# Reshaping a nanobody against a Nif11-like protein

The target is a cyanobacterial protein of the Nif11-like leader peptide family, or possibly one domain of it. Its binding site is mostly helical, mixing aliphatic and aromatic side chains with lysines and short loops.

Target sequence: MVSQAAQEFNAKVAESLELREKLKTAQSPIELLALAKAYGFELTGDDLKEIAQKAYHQWFVHLSDKTRPFFEKAHSTAELNQKLKTSQTPVEVVDLAKAYGFEFTEADLKLAAIAAESVEGFSFEKLWFRQLGLIS

Starting nanobody sequence: QVQLVETGGGLVQAGGSLRLSCATSGFNIRLQDMGWYRQAPGKERELVASITTDGSTNYADSVKGRFTISRDNAKNTISLEMNSLKPDDTAVYYCNIIVEGLIGPDNWGQGTQVTVSS

Co-folded model of the target and the binder:
């Protein structure tokens, strides 16, 4: 069941161009929390998890067969997830994937980033891909 | 306006004690699980202590019984009391929120250096 705070935050994101533009400049989960608080939403860790799970699912179903298995593994494996979070370049992500037995190119990764742009509302994947320089 | 500021580090002899503090601003820690991490040179950052919103704590085996995490929601701070320090505890210490399962960028402060001499 989706929490009311998470639902109301996502609805505000959908209706407010100002909030959507500010979300593009958020560079961390704590910046998201601060921005949400400024708009009257006190999000809990469970709210963040719920928002993240919804966005992940919307993104995941649009991934190609080349990258989907890697991101599925990263989602279910804490050690890999941690390493992925600290990657700073697309090459580092590709090299990490290869170390875990997944082969894809930077171009394949770019397609995964483009898929994230189609997710409505807030998405940590969009923040991450923006940080990697793969979307704007 | 969003910050994580770690303080309280320093140089201490083995067997000594330090108390680290993490001042947070821009969000309400009472709504978040919080943790202390450390990173030694050439090693990955590791979680050493965590505290939930309801006050439950968990510790890495290497620090269990020696470190104590606490939170002060009114001051928007968390602390790490470190006793019986060992040279292996030498690292930069960082605080952060804990949100499992996220793929996303790091949101770290500058950290505070702890150096334990033998």
């Amino acid at each position: 069941m989706v929490s009311q705070a998470a639902q109301e935050f996502n609805a505000k994101v959908a209706e407010s161009l100002e909030l959507r533009e500010k979300l593009k400049t958020a560079q961390s989960p704590i910046e998201l929390l601060a921005l949400a608080k400024a708009y009257g939403f006190e999000l809990t860790g469970d709210d963040l998890k719920e928002i993240a799970q919804k966005a992940y699912h919307q993104w995941f179903v649009h991934l190609s067969d080349k990258t989907r298995p890697f991101f599925e593994k990263a989602h279910s494996t804490a050690e890999l997830n941690q390493k992925l979070k600290t990657s700073q370049t697309p090459v580092e992500v590709v090299d990490l994937a290869k170390a875990y037995g997944f082969e894809f190119t930077e171009a394949d990764l770019k397609l995964a980033a483009i898929a994230a742009e189609s997710v409505e509302g807030f998405s940590f994947e969009k923040l991450w891909f923006r940080q990697l320089g793969l979307i704007s | 306006q969003v910050q994580l500021v770690e303080t309280g580090g320093g140089l201490v002899q083995a067997g000594g004690s330090l108390r680290l503090s993490c001042a947070t601003s821009g969000f309400n820690i009472r709504l978040q699980d919080m943790g202390w991490y450390r990173q030694a040179p050439g090693k990955e950052r590791e979680l050493v202590a965590s505290i939930t919103t309801d006050g439950s704590t968990n510790y890495a085996d290497s620090v269990k019984g020696r470190f104590t995490i606490s939170r002060d929601n009114a001051k928007n701070t968390i602390s790490l009391e470190m006793n019986s320090l060992k040279p292996d505890d030498t690292a930069v210490y960082y605080c952060n929120i804990i949100v499992e399962g996220l793929i996303g960028p790091d949101n770290w402060g500058q950290g505070t250096q702890v150096t334990v001499s033998s």

All structures here are computed, so every effect on binding is a prediction rather than a measurement. Numbering is sequential along each chain, without an antibody scheme. Swaps are always in the nanobody, and each design builds on the best so far, called the template.

Initially, the nanobody's N-terminus and CDR1 lie against target Ile30, Leu33 and the stretch from Glu42 to Gly45, while CDR3 reaches target Phe124 and Trp128.

## 1. Phe27Tyr

Phe27 in CDR1 rests on target Ile30 and Leu33. Against the template, Phe27Tyr is predicted to make a far poorer binder. No reliable pose emerges, but a hydroxyl may be costly to bury against these aliphatic residues.

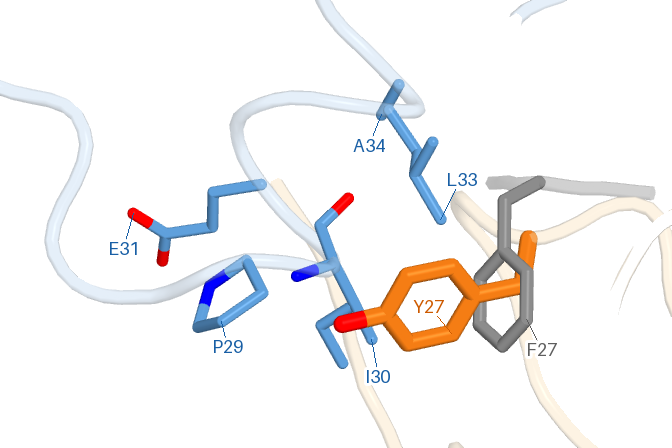
Phe27Tyr overlaid on the template's pose near target Ile30 and Leu33, with the old side chain gray, the new one orange and target residues blue. The close-ups each come from a single predicted structure, whose polar contacts are dashed; some don't hold up in repeat predictions, and the text doesn't count them.

## 2. Ile97Lys + Gly101Trp

In CDR3, Ile97 contacts target Ile30, and Gly101 grazes target Asn81. Per the model, the pair probably impairs recognition severely. The nanobody's placement becomes uncertain; either a buried charge or the added bulk could be responsible.

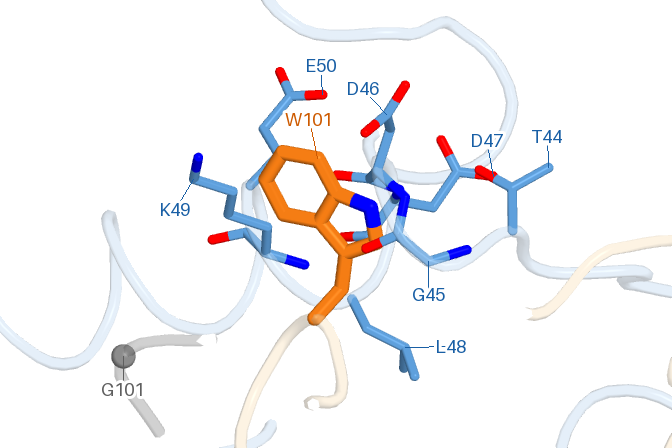
Gly101Trp overlaid on the template's pose, with target Thr44 through Glu50.

## 3. Phe27Trp

This swap enlarges the ring lying on target Ile30 and Leu33. Relative to the template, predicted binding deteriorates sharply. There is no dependable pose to inspect, though the indole may simply be too large.

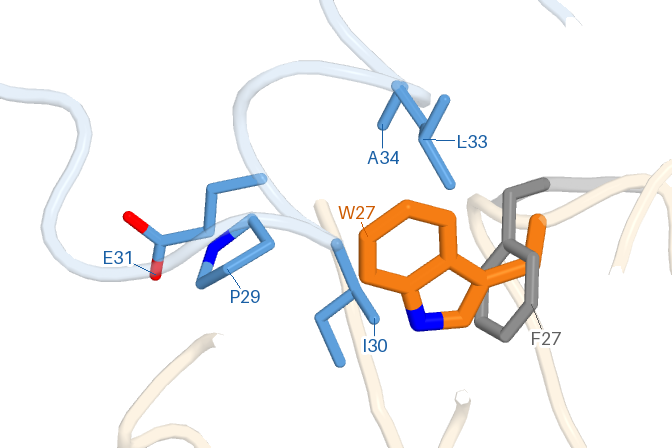
Phe27Trp overlaid on the template's pose near target Ile30, Leu33 and Ala34.

## 4. Phe27Leu + Leu31Arg + Leu102Ile

Phe27 meets target Ile30 and Leu33, and Leu102 in CDR3 meets target Phe124. Leu31 in CDR1 touches target Glu42 and Thr44 and shares a backbone hydrogen bond with Gly45. The predicted effect of these swaps is much weaker binding. The complex is poorly defined, and no single swap can be blamed.

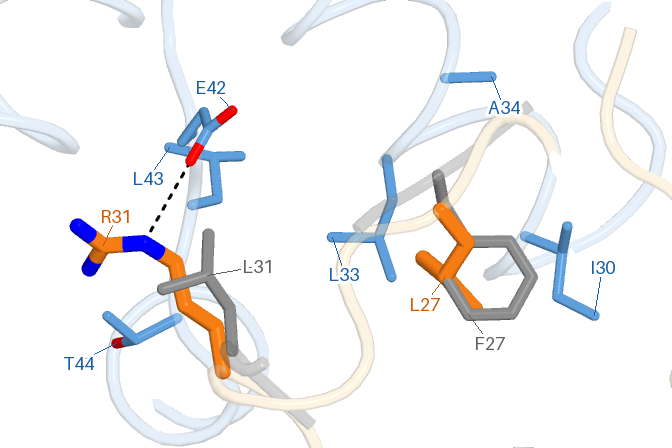
Leu31Arg and Phe27Leu with target Ile30, Leu33, Glu42 and Thr44.

## 5. Asn28Thr + Ile97Glu

Asn28 in CDR1 brushes target Glu42, while Ile97 sits against target Ile30. The pair is predicted to make a far poorer binder than the template, and no convincing pose results. Both charges tried at position 97 accompany losses, suggesting a need for a nonpolar residue, though neither is tested alone.

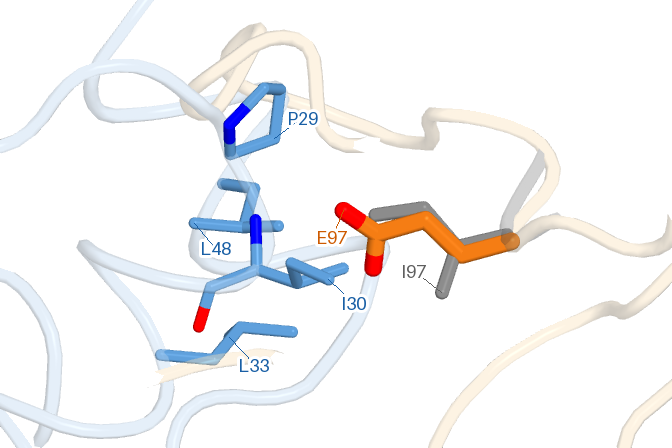
Ile97Glu overlaid on the template's pose near target Pro29, Ile30, Leu33 and Leu48.

## 6. Val99Phe + Pro105Gly

In CDR3, Val99 contacts target Leu48, and Pro105 contacts target Gln131. In the model, these swaps probably leave recognition about the same, so the template stays. Phe99 adds target Pro29, Lys49 and Phe124, while Gly105 only skims the surface. A gain at one position may offset a loss at the other.

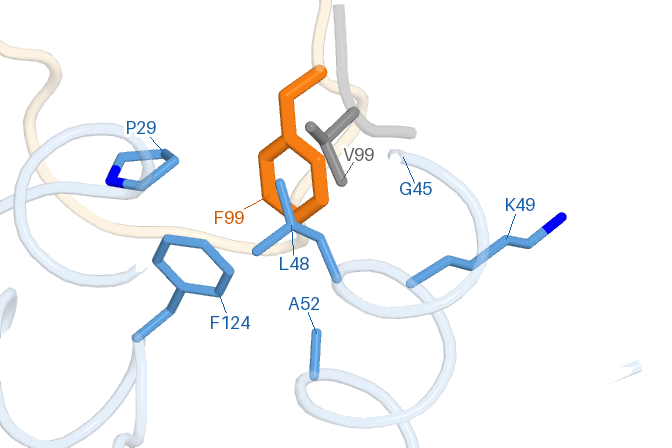
Val99Phe among target Pro29, Leu48, Lys49 and Phe124.

## 7. Gly104Ala

Gly104 in CDR3 makes only glancing contact with target Lys85 and Trp128. With alanine there, predicted binding improves, and this design becomes the template. Ala104 settles against target Phe124. Its methyl plausibly adds nonpolar contact while restraining the loop.

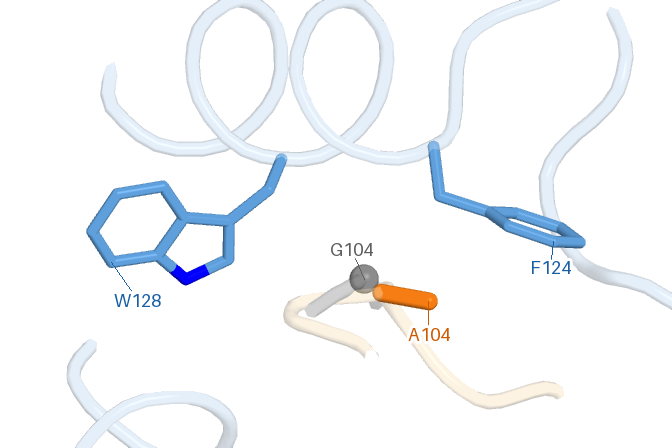
Gly104Ala beside target Phe124 and Trp128.

## 8. Asn96Ser + Asn107Met

At the ends of CDR3, Asn96 grazes target Ile30, and Asn107 now hydrogen-bonds to target Glu31. The expected effect is binding that is neither stronger nor weaker, and the template stays. Ser96 remains peripheral, Met107 leans on target Ile30, and nanobody Pro105 leaves target Leu127 and Trp128. The new packing may roughly repay the lost contacts.

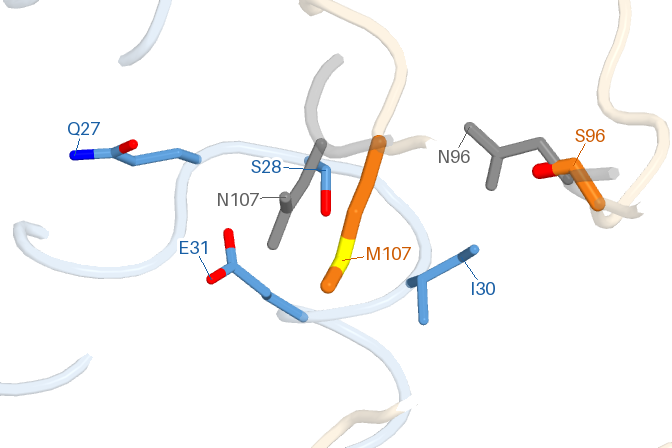
Asn107Met and Asn96Ser with target Gln27, Ser28, Ile30 and Glu31.

## 9. Ile103Phe

Ile103 in CDR3 lies against target Leu84 and Trp128. Against the template, Ile103Phe is predicted to make a far poorer binder. The ring adds target Phe124 and Glu125, but its neighbours rearrange: despite gains elsewhere, Leu102 loses target Phe124 and Pro105 loses target Trp128. This loop may accommodate the ring only at a cost.

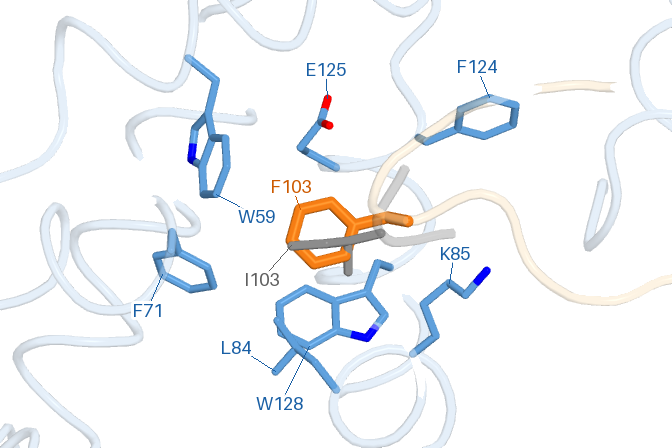
Ile103Phe among target Leu84, Phe124, Glu125 and Trp128.

## 10. Gln32Phe

Gln32 in CDR1 touches target Leu33 and hydrogen-bonds to the backbone of target Leu43. Per the model, Gln32Phe probably impairs recognition severely, leaving no trustworthy pose. Phenylalanine cannot make that hydrogen bond, which may matter in this template.

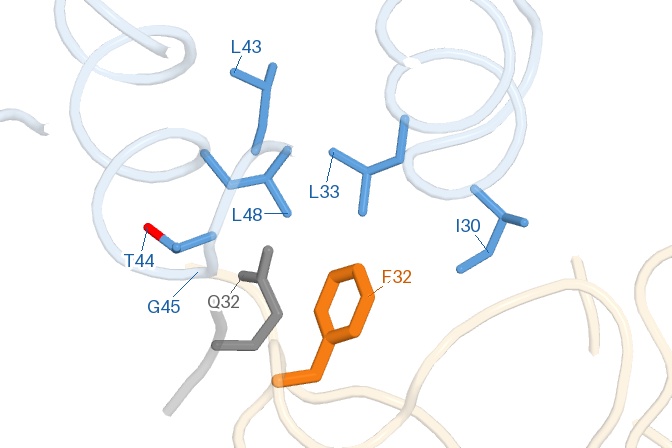
Gln32Phe with target Leu33, Leu43, Thr44 and Gly45.

## 11. Leu31Asn + Asn107Lys

Leu31 lies along target Glu42, Thr44 and Gly45, and Asn107 hydrogen-bonds to target Glu31. Relative to the template, computed binding improves, and both swaps are carried forward.

Asn31 keeps the backbone bond to target Gly45 and adds a hydrogen bond to Glu42. Lys107 rests on target Ile30 and Glu31, and nanobody Asn28 gains a hydrogen bond to target Lys37. Both new side chains plausibly suit their acidic neighbours, but their contributions cannot be separated.

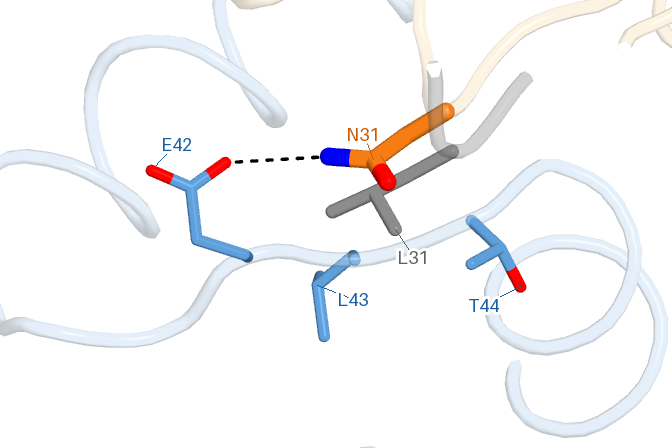
Leu31Asn beside target Glu42, Leu43 and Thr44.

## 12. Gln32Asn + Leu102Tyr

Gln32 engages target Leu33 and the Leu43 backbone, while Leu102 contacts target Pro29 and Phe124. The predicted effect of the pair is weaker binding. Tyr102 reaches target Ala52, Gln53, His75 and Phe124, but Asn32 loses the backbone bond, and the hydrogen bonds to target Lys37 from Asn28 and to target Glu42 from Asn31 go too. The shorter amide may loosen CDR1, although the tyrosine could also contribute.

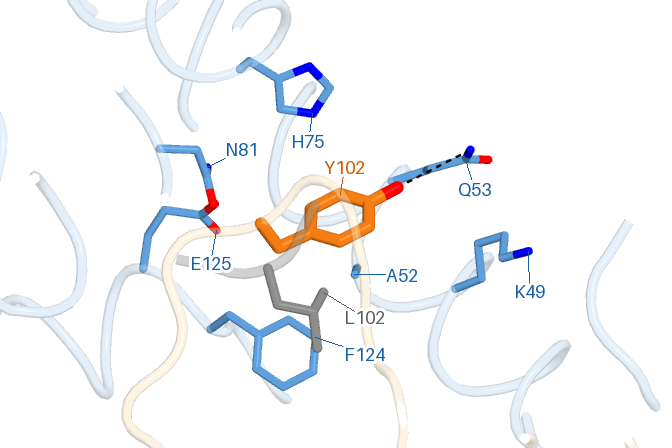
Leu102Tyr among target Ala52, Gln53, His75 and Phe124.

## 13. Phe27Tyr + Asn31Arg

Phe27 covers target Ile30 and Leu33, and Asn31 hydrogen-bonds to target Glu42. Together the swaps are predicted to make a far poorer binder. Tyr27 extends to target Ala34 and Lys37, but Arg31 lacks the Glu42 hydrogen bond, and nanobody Asn28 loses its bonds to target Lys37 and Glu42. Given design 1, the tyrosine alone might explain the loss.

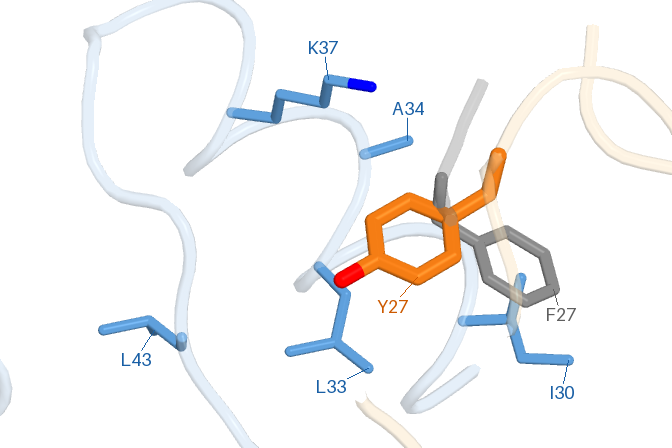
Phe27Tyr with target Ile30, Leu33, Ala34 and Lys37.

## 14. Gln32Phe + Val99Ile + Ile103Phe

Gln32 engages target Leu33 and Leu43, Val99 touches target Leu48, and Ile103 meets target Leu84, Glu125 and Trp128. Per the model, the trio probably enhances recognition, and it becomes the template.

The pose shifts. Phe32 lies on target Leu33, Thr44 and Gly45, and Ile99 bridges target Pro29, Leu48 and Phe124. Phe103 adds target Phe71 and Phe124, and its backbone hydrogen-bonds to target Asn81. Each phenylalanine alone fares badly on an earlier template, so the new pose may be what makes room for them. Whether that depends on their pairing, on Ile99 or on the swaps from design 11 is unresolved.

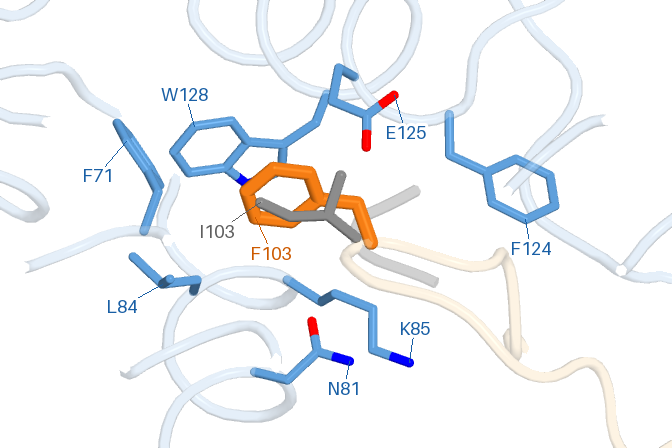
Ile103Phe among target Phe71, Asn81, Leu84, Phe124 and Trp128.

## 15. Phe27Leu

Phe27 still sits on target Ile30 and Leu33. With leucine there, predicted binding deteriorates sharply relative to the template. Leu27 retains only target Leu33, and CDR3 loses backbone hydrogen bonds to target Asn81 and Gln27. The phenyl ring may help position the whole interface.

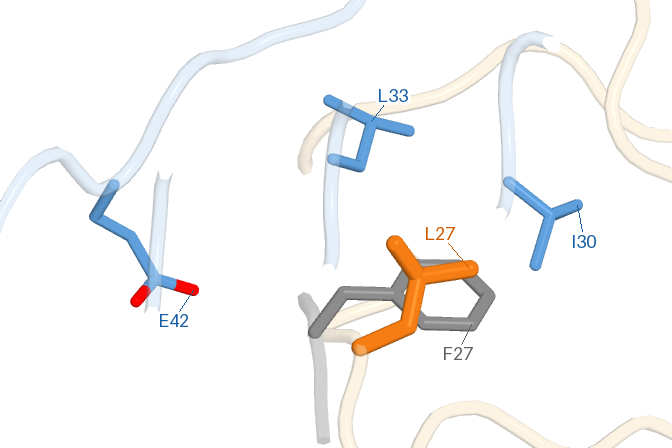
Phe27Leu with target Ile30, Leu33 and Glu42.

## 16. Asn96Ser

Asn96 now rests against target Pro29. The expected effect of Asn96Ser is much weaker binding. Serine makes no lasting contact, Ile97 loses target Pro29, and Phe27 leaves target Ile30 and Leu33. The same swap is tolerated alongside Asn107Met in design 8, so the shifted pose may have given Asn96 a supporting role.

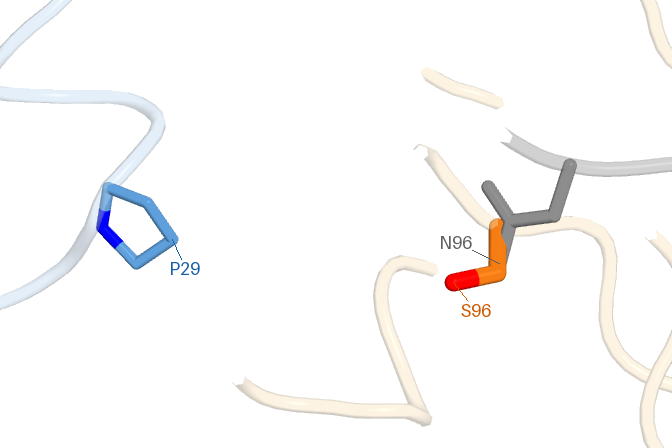
Asn96Ser beside target Pro29.

## The resulting nanobody

Design 14 is the best overall and is predicted to bind far better than the start. It carries Leu31Asn + Gln32Phe + Val99Ile + Ile103Phe + Gly104Ala + Asn107Lys, and its interface is modelled with confidence.

Final sequence: QVQLVETGGGLVQAGGSLRLSCATSGFNIRNFDMGWYRQAPGKERELVASITTDGSTNYADSVKGRFTISRDNAKNTISLEMNSLKPDDTAVYYCNIIIEGLFAPDKWGQGTQVTVSS

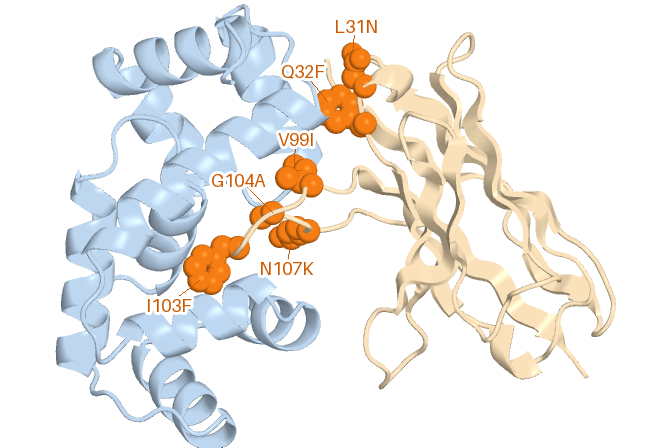
The final complex, with the target pale blue, the nanobody pale orange and side chains that differ from the start as orange spheres.

## What this target wants

The predictions favor closely fitted nonpolar side chains on two patches. Around target Pro29, Ile30, Leu33 and Leu48, the nanobody supplies Val2, Leu4, Phe27, Phe32, Ile97 and Ile99, supported by Asn96. At the aromatic patch of target Phe71, Phe124 and Trp128, it supplies a ring at 103 and a small alanine at 104, with Leu102 nearby on target Tyr56 and Trp59.

Polar contacts complete the favored interface. Nanobody Glu100 and Asp106 form salt bridges with target Lys49 and Lys85, while Asn31 and Lys107 pair backbone to backbone with target Gly45 and Gln27.

The predictions argue against replacing Phe27 with tyrosine, tryptophan or leucine, against shortening Asn96 in the final pose and, more tentatively, against charge at 97. They favor phenylalanine at 32 and 103 only in combination, with Ile99 on the later template, so a swap that fails alone can still deserve a test in new company.